Nanobody mutations against a Variovorax XRE family transcriptional regulator

The surface that the nanobody covers on this XRE family transcriptional regulator from Variovorax is mostly helical. Two stretches of the target chain form it, mixing aromatic side chains with arginines and acidic residues, and a further glutamate lies nearer the C terminus. The structures and binding outcomes described here are all computer predictions, not measurements.

Target sequence: MATLLSPTAHTMRQRFGEWLKTRREDAGVTQLEMSKILGHSYVSMVSQVERGRSLIPPPDLRAWAEAINVKPKEFALQYLYWCHPEASAMLTGVDPFEAEGLEPNPKGAAANPGGHSAAAKKAKKK

Starting nanobody sequence: QVQLVESGGGLVQAGGSLRLSCAASGSLFSVNIAGWYRQAPGKQRELVAAIDGPVIKDYADSVKGRFTLSRDNAKNTVYLQMNSLKPEDTAVYYCNVSRGKNYWGQGTQVTVSS

Modelled complex:
């Protein structure tokens, strides 16, 4: 069953997608070319990730980095920061939501859709 | 329309410090490569420091250990903290953002007197 994505977590996933698109374009690689390199049947996976609608499966991260000539370590750092900000914060001590000027991820509001929480209301202010 | 506003330059004695700031319209620095270049009289513009998201991409060898690049996406600003300044650091410093093409600030003069 799919878990509701909080507004701030959705924003971070979208920013990863924007970052990925820009680095792909810097490398001169079209979405179609990238899909072929990655062995995808359709361009939709690359497009979905760039629009913040899907996440790259972790085993595939190196292949995606290499497809656009980004060092795997740098790619992994970007992926954790944008797509797994809690794990990034545990590793580095820097909260990516705070660094990006976003409200912290309101897990209680996302996990309890019938509740009325101040955190859920404040997630829209930034 | 991208606008970059630089500040923090000036005259300082050798060994001193300055902090350059570059503010941009919108969330320009968040997912783009940003940094600082400098151009001394009679020389080519050279890269000083660059950052891509949370990742420091580069520092020029001549400034490593003395200059620190950082960014604050809440303020849509990048900073260059310049310590232990030398007369050789005298130049016009330019903020740069790469987003499909290069965007430049107007430049801010840094003059280090001995």
């Amino acid at each position: 069953m799919a878990t509701l994505l909080s507004p701030t977590a959705h924003t971070m996933r979208q920013r990863f997608g924007e970052w990925l698109k820009t680095r792909r374009e810097d490398a001169g690689v079209t979405q179609l070319e990238m899909s072929k390199i990655l062995g995808h049947s359709y361009v939709s996976m690359v497009s979905q990730v760039e629009r913040g609608r899907s996440l790259i499966p972790p085993p595939d991260l190196r292949a995606w980095a290499e497809a656009i000539n980004v060092k795997p370590k740098e790619f992994a750092l970007q992926y954790l920061y944008w797509c797994h900000p809690e794990a990034s914060a545990m590793l580095t001590g820097v909260d990516p939501f705070e660094a990006e000027g976003l409200e912290p991820n309101p897990k209680g509001a996302a996990a309890n859709p019938g509740g009325h929480s101040a955190a859920a209301k404040k997630a829209k202010k930034k | 329309q991208v606008q970059l506003v630089e500040s923090g330059g000036g005259l300082v004695q050798a060994g001193g410090s300055l902090r350059l700031s570059c503010a941009a319209s919108g969330s320009l620095f968040s997912v783009n490569i940003a940094g600082w270049y400098r151009q001394a009289p009679g020389k080519q513009r050279e890269l000083v420091a660059a950052i891509d998201g949370p990742v420091i991409k580069d520092y020029a060898d001549s400034v490593k250990g003395r200059f620190t690049l950082s960014r604050d996406n809440a303020k849509n600003t990048v900073y260059l903290q310049m310590n232990s300044l030398k007369p050789e650091d005298t130049a016009v410093y330019y903020c740069n953002v790469s987003r499909g093409k290069n965007y430049w600030g107007q430049g801010t003069q840094v003059t280090v007197s001995s």

Residues are numbered sequentially along each chain, not by an antibody scheme. In the starting model, the binder's CDR1 lies against the target helix running from Arg15 to Asp26, and CDR2 against the one from Glu74 to Trp82. Binder Asp52 reaches both, while framework residues Arg71 and Asn73 meet target Glu100. Each design is built on and compared with the template, meaning the best design so far. Mutations are always in the binder.

Ser98 to Lys, in CDR3, is predicted to stabilize the complex. The serine has no consistent contact with the target, whereas the lysine just reaches target Asp26, and binder Asp52 now also packs against target Trp19. A positive charge near an aspartate may be helpful, although no salt bridge appears. Lys98 is carried forward in the new template.

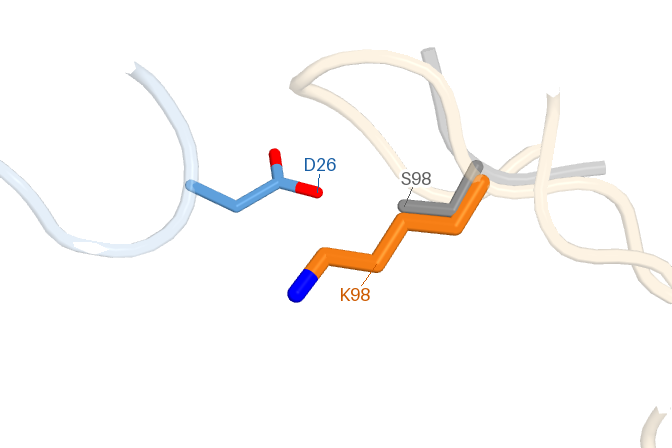
Ser98 to Lys beside target Asp26, with the old side chain in gray, the new one in orange and target residues in blue. The close-ups each come from a single predicted structure, whose polar contacts are dashed; the text goes by what most predictions agree on, which may be fewer bonds.

Asn32 to Glu in CDR1, together with Gly53 to Glu in CDR2, is predicted to destabilize the complex severely. In the template, Asn32 grazes target Arg23 and Gly53 grazes target Gln78. The mutant cannot be placed reliably on the target, so its contacts are unknown. Crowding at the former glycine or extra negative charge near the target's acidic residues could be responsible, but the two mutations cannot be judged separately.

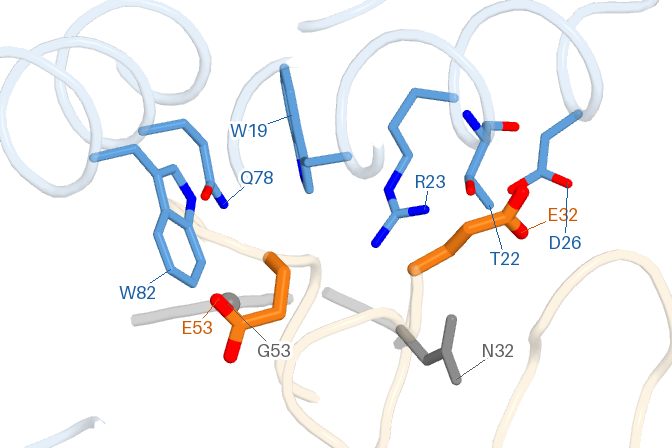
Asn32 to Glu and Gly53 to Glu laid onto the template's pose, with target Trp19, Thr22, Arg23, Asp26, Gln78 and Trp82.

With Gly100 to Met in CDR3, the prediction is a much less stable complex. The glycine makes only slight contact with target Asp26, while the methionine packs against target Glu25 and forms a backbone hydrogen bond to Asp26. These added contacts do not explain the loss. The loop may depend on the backbone freedom that glycine allows.

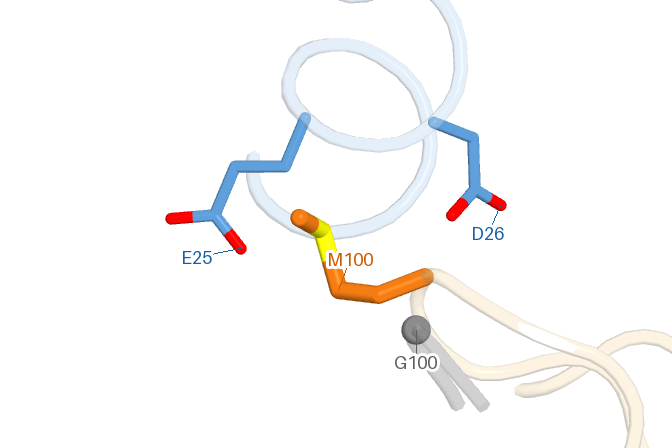
Gly100 to Met with target Glu25 and Asp26.

Combining Leu28 to Val in CDR1 with Asp52 to Asn in CDR2 is predicted to destabilize the complex greatly, and no dependable binding pose emerges. Leu28 only brushes target Arg15 in the template. Asp52 is far more involved: it packs against and hydrogen bonds to target Trp19, forms a salt bridge with Arg23, and makes a backbone hydrogen bond to Gln78. Asparagine has a similar shape but no charge, so losing the salt bridge is a plausible cause, though Val28 may contribute.

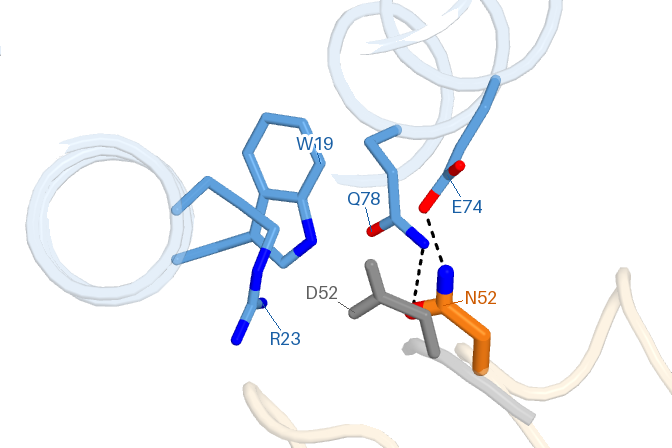
Asp52 to Asn with target Trp19, Arg23, Glu74 and Gln78.

Ile33 to Asp, in CDR1, brings a large predicted destabilization. The isoleucine packs against target Arg23, and the aspartate hardly reaches it. The backbone hydrogen bond from binder Val31 to Arg23 also disappears, as does the salt bridge between binder Lys57 and target Glu74. An acid beside an arginine looks attractive on paper, but this position seems to supply nonpolar packing that helps hold the surrounding contacts in place.

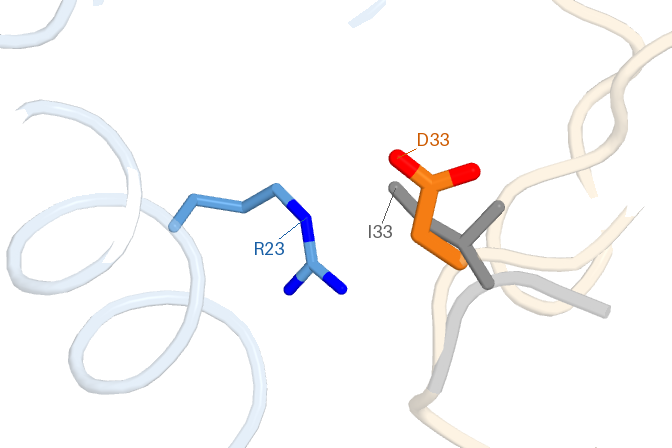
Ile33 to Asp with target Arg23.

A design pairing Ile33 to Val with Asp52 to Asn is predicted to be far less stable than the template. Both original residues contact target Arg23, one by packing and the other through its charge, and the mutant has no trustworthy pose. Each substitution is conservative, but shortening one partner of the arginine while neutralizing the other may leave it poorly held. The effect of valine alone remains unknown.

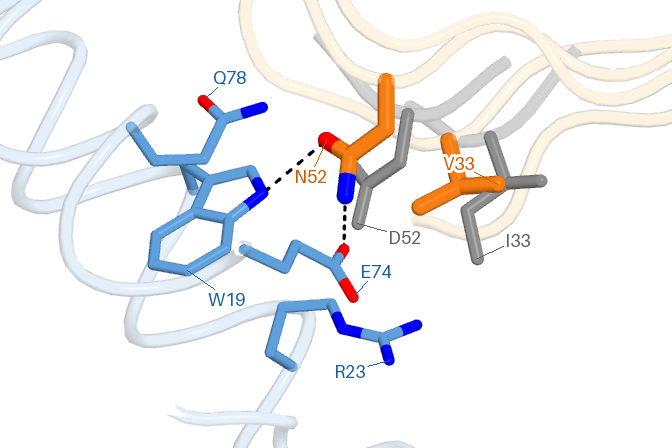
Ile33 to Val and Asp52 to Asn with target Trp19, Arg23, Glu74 and Gln78.

Val31 to Phe in CDR1 and Gly53 to Leu in CDR2 are together predicted to destabilize the complex heavily. In the template, Val31 sits against target Arg15, Trp19 and Trp82, and Gly53 lies next to Gln78. The mutant's position on the target is uncertain. Both mutations add bulk close to the target, so lack of room at either site is a reasonable guess.

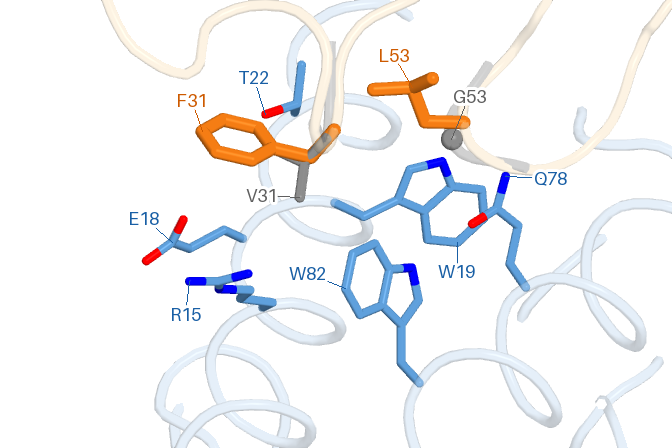
Val31 to Phe and Gly53 to Leu with target Arg15, Glu18, Trp19, Thr22, Gln78 and Trp82.

Val31 to Glu is predicted to destabilize the complex sharply. The glutamate keeps the backbone hydrogen bond to target Arg23 and still packs on Trp19, but gives up the valine's packing on Arg15 and Trp82. It lies instead against target Glu18, bringing like charges together. Repulsion, along with the cost of putting a charge in a partly aromatic site, probably accounts for the result.

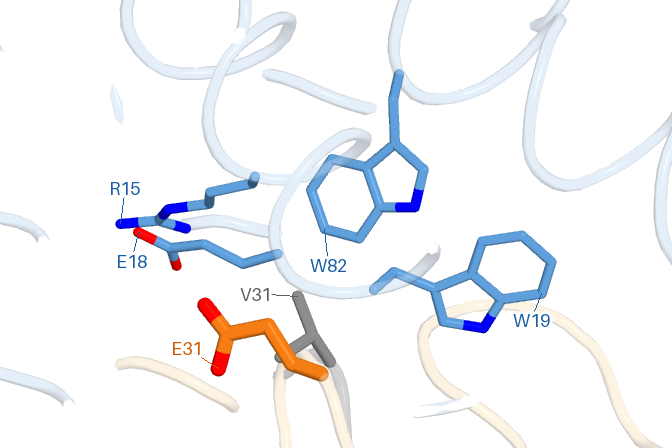
Val31 to Glu with target Arg15, Glu18, Trp19 and Trp82.

For Ile33 to Asp with Asp52 to Tyr, the model predicts a major destabilization and offers no convincing pose. The pair removes both the isoleucine that packs on target Arg23 and the aspartate that balances its charge, and puts a large ring beside target Trp19. Asp33 is already very unfavorable alone, so this design says little about tyrosine itself.

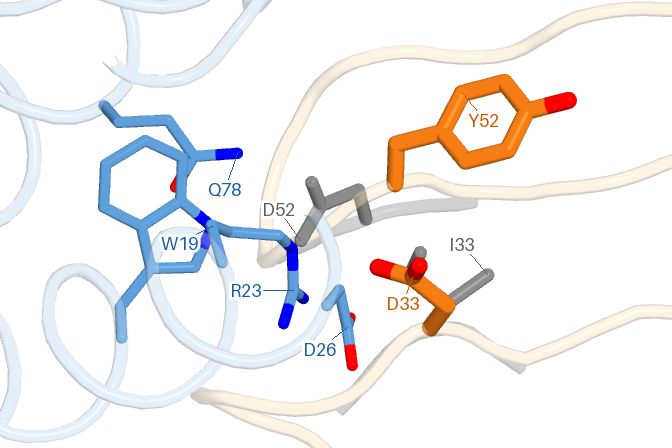
Ile33 to Asp and Asp52 to Tyr laid onto the template's pose, with target Trp19, Arg23, Asp26 and Gln78.

Leu28 to Gly combined with Gly53 to Tyr is predicted to leave the complex much less stable. The original residues make only glancing contacts, with target Arg15 and Gln78 respectively, and the mutant finds no reliable placement. Glycine could loosen CDR1, and tyrosine could crowd CDR2 against the target helix. Every design that enlarges Gly53 fares badly, but each also carries another mutation.

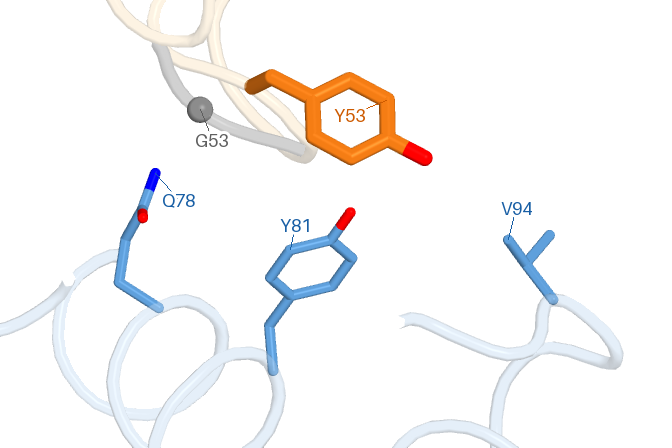
Gly53 to Tyr with target Gln78, Tyr81 and Val94.

Ser30 to Arg in CDR1, made alongside Lys57 to Ile in CDR2, is predicted to stabilize the complex. Position 30 exchanges a hydrogen bond to target Glu100 for a salt bridge with target Glu18 and packing against Arg15, despite the like charge there. Position 57 exchanges its salt bridge with target Glu74 for packing against the same residue. Binder Val31 loses its packing on Arg15 and Trp82 and now rests on Glu18 and Trp19. The new salt bridge and packing may outweigh what is lost, but neither mutation can be credited alone. Both join Lys98 in the template.

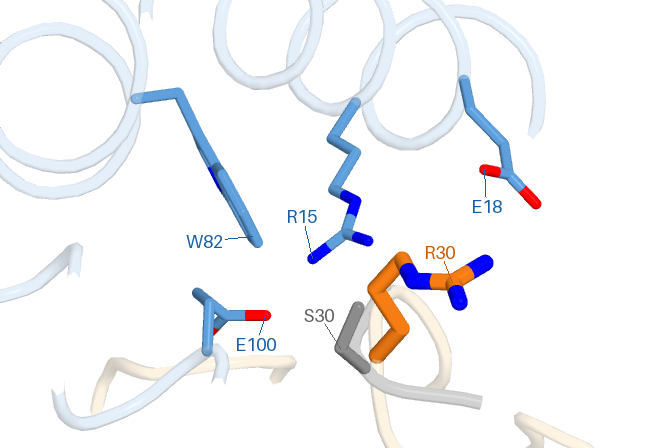
Ser30 to Arg with target Arg15, Glu18, Trp82 and Glu100.

On this template, Val31 to Glu is predicted to destabilize the complex. The glutamate again lies near the like charge of target Glu18 and keeps the backbone hydrogen bond to Arg23, but it lacks the valine's packing on Trp19. Elsewhere, binder Val55 gains contact with target Glu74, and binder Arg71 loses a hydrogen bond to target Tyr81. The penalty is smaller than before, perhaps because neighboring Arg30 offsets some of the negative charge.

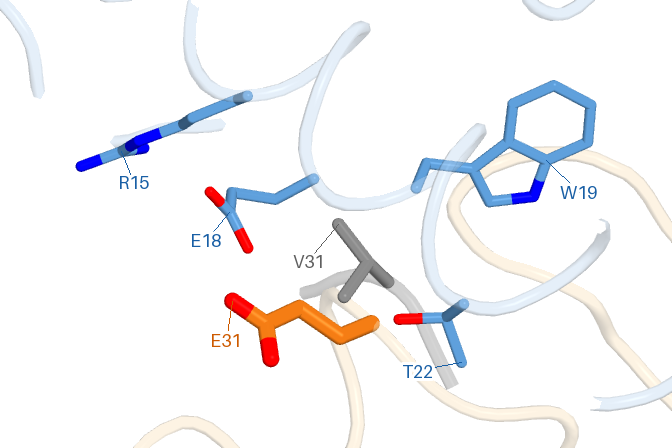
Val31 to Glu with target Arg15, Glu18, Trp19 and Thr22.

A large destabilization is predicted for Asp52 to Thr. The aspartate's contacts with target Trp19, Arg23 and Gln78 all vanish, and the threonine merely skims Glu74. The binder shifts: its Asn32 now hydrogen bonds to Arg23, its Ile33 no longer packs there, and its Pro54 and Val55 change partners along the other helix. This single mutation is the clearest evidence that Asp52 anchors the pose, probably through its charge and fit.

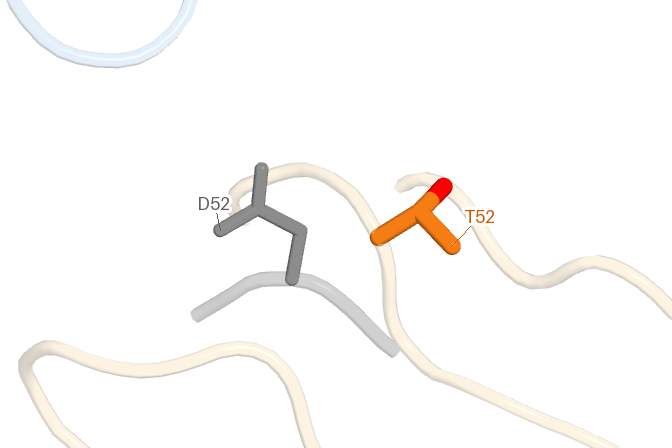
Asp52 to Thr with the template binder laid onto the new pose, where no target residue is close enough to be drawn.

Asn32 to Ser leaves the predicted stability essentially unchanged. The asparagine lightly touches target Thr22 and Arg23, and the serine touches only Arg23. Binder Val55 gains packing on target Glu74, while binder Arg71 loses its bonds to target Tyr81 and Glu100. Position 32 appears to accept either small, neutral side chain, and the template keeps Asn32.

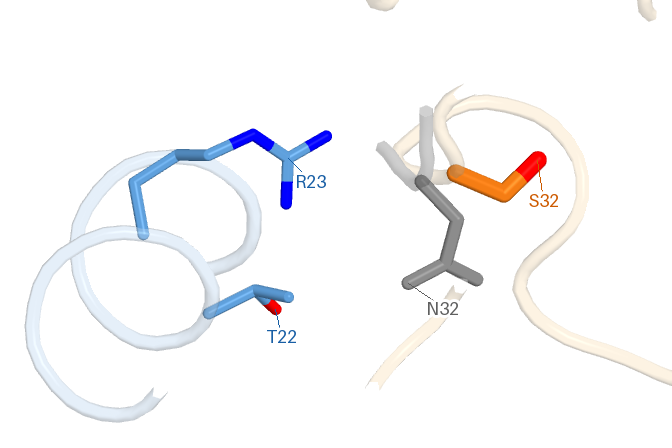
Asn32 to Ser with target Thr22 and Arg23.

Ile33 to Glu together with Lys98 to Gly is predicted to destabilize the complex drastically, leaving the pose unresolved. The design replaces the nonpolar residue on target Arg23 with an acid and removes the lysine near target Asp26. Earlier single mutations favor isoleucine over aspartate at 33 and lysine over serine at 98, so both changes may contribute.

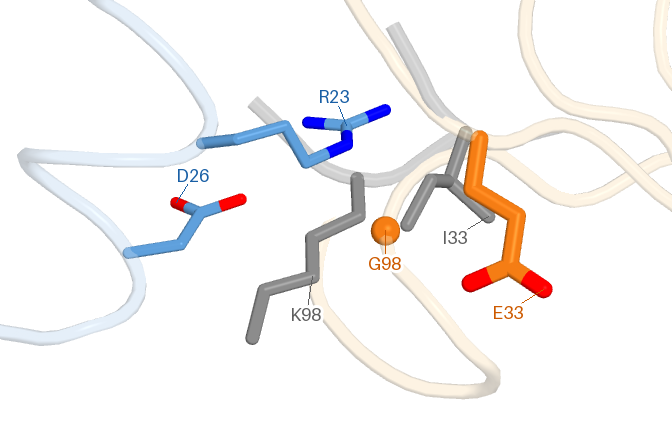
Ile33 to Glu and Lys98 to Gly with target Arg23 and Asp26.

Val31 to Pro with Gly100 to Ser is predicted to make the complex less stable. Proline keeps the backbone hydrogen bond to target Arg23 and the packing on Glu18, but contacts Thr22 in place of Trp19. Serine loses the glycine's faint contact with target Asp26. Binder Val55 picks up target Glu74, and binder Arg71 loses its hydrogen bond to Tyr81. The lost tryptophan packing or a stiffening of either loop could be the cause.

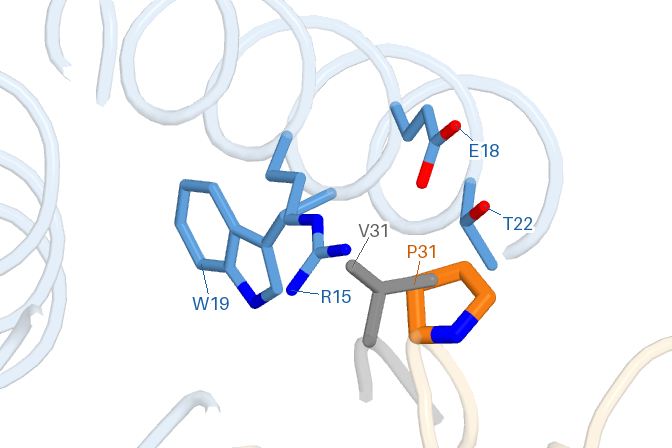
Val31 to Pro with target Arg15, Glu18, Trp19 and Thr22.

The best design overall carries Ser30 to Arg, Lys57 to Ile and Ser98 to Lys. It is predicted to form a much more stable complex than the starting nanobody, with moderate confidence in the modelled interface.

Final nanobody sequence: QVQLVESGGGLVQAGGSLRLSCAASGSLFRVNIAGWYRQAPGKQRELVAAIDGPVIIDYADSVKGRFTLSRDNAKNTVYLQMNSLKPEDTAVYYCNVKRGKNYWGQGTQVTVSS

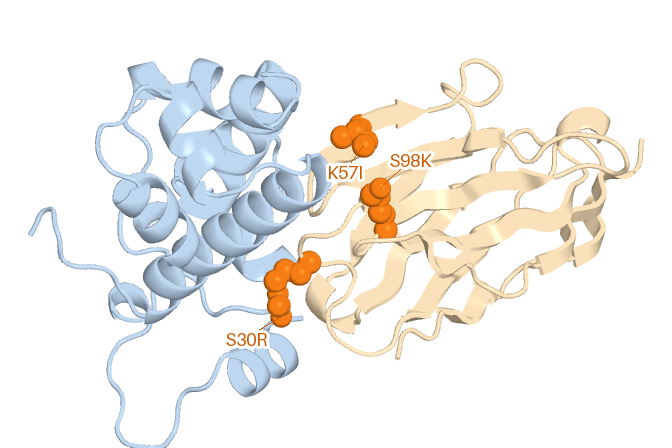
The whole final complex, with the target in pale blue, the binder in pale orange and the side chains at mutated positions 30, 57 and 98 as orange spheres.

For this target, the predictions favor a binder organized around target Trp19 and Arg23. Binder position 52 calls for an aspartate that engages both, position 33 for a nonpolar isoleucine against the arginine, and position 31 for a compact nonpolar valine against the tryptophan. Binder Pro54 and Val55 cover target Leu77, Gln78, Tyr81 and Trp82, and framework Arg71 and Asn73 meet target Glu100, although none of these binder positions is tested by mutation.

Around that core, the predictions favor Lys98 near target Asp26 and, as a pair, Arg30 at target Glu18 with Ile57 at target Glu74. Binder position 32 accepts asparagine or serine. They disfavor acids at binder positions 31 and 33, replacement of Asp52, and a large side chain in place of Gly100. Gly53 is also best left small, though that evidence comes only from double mutants.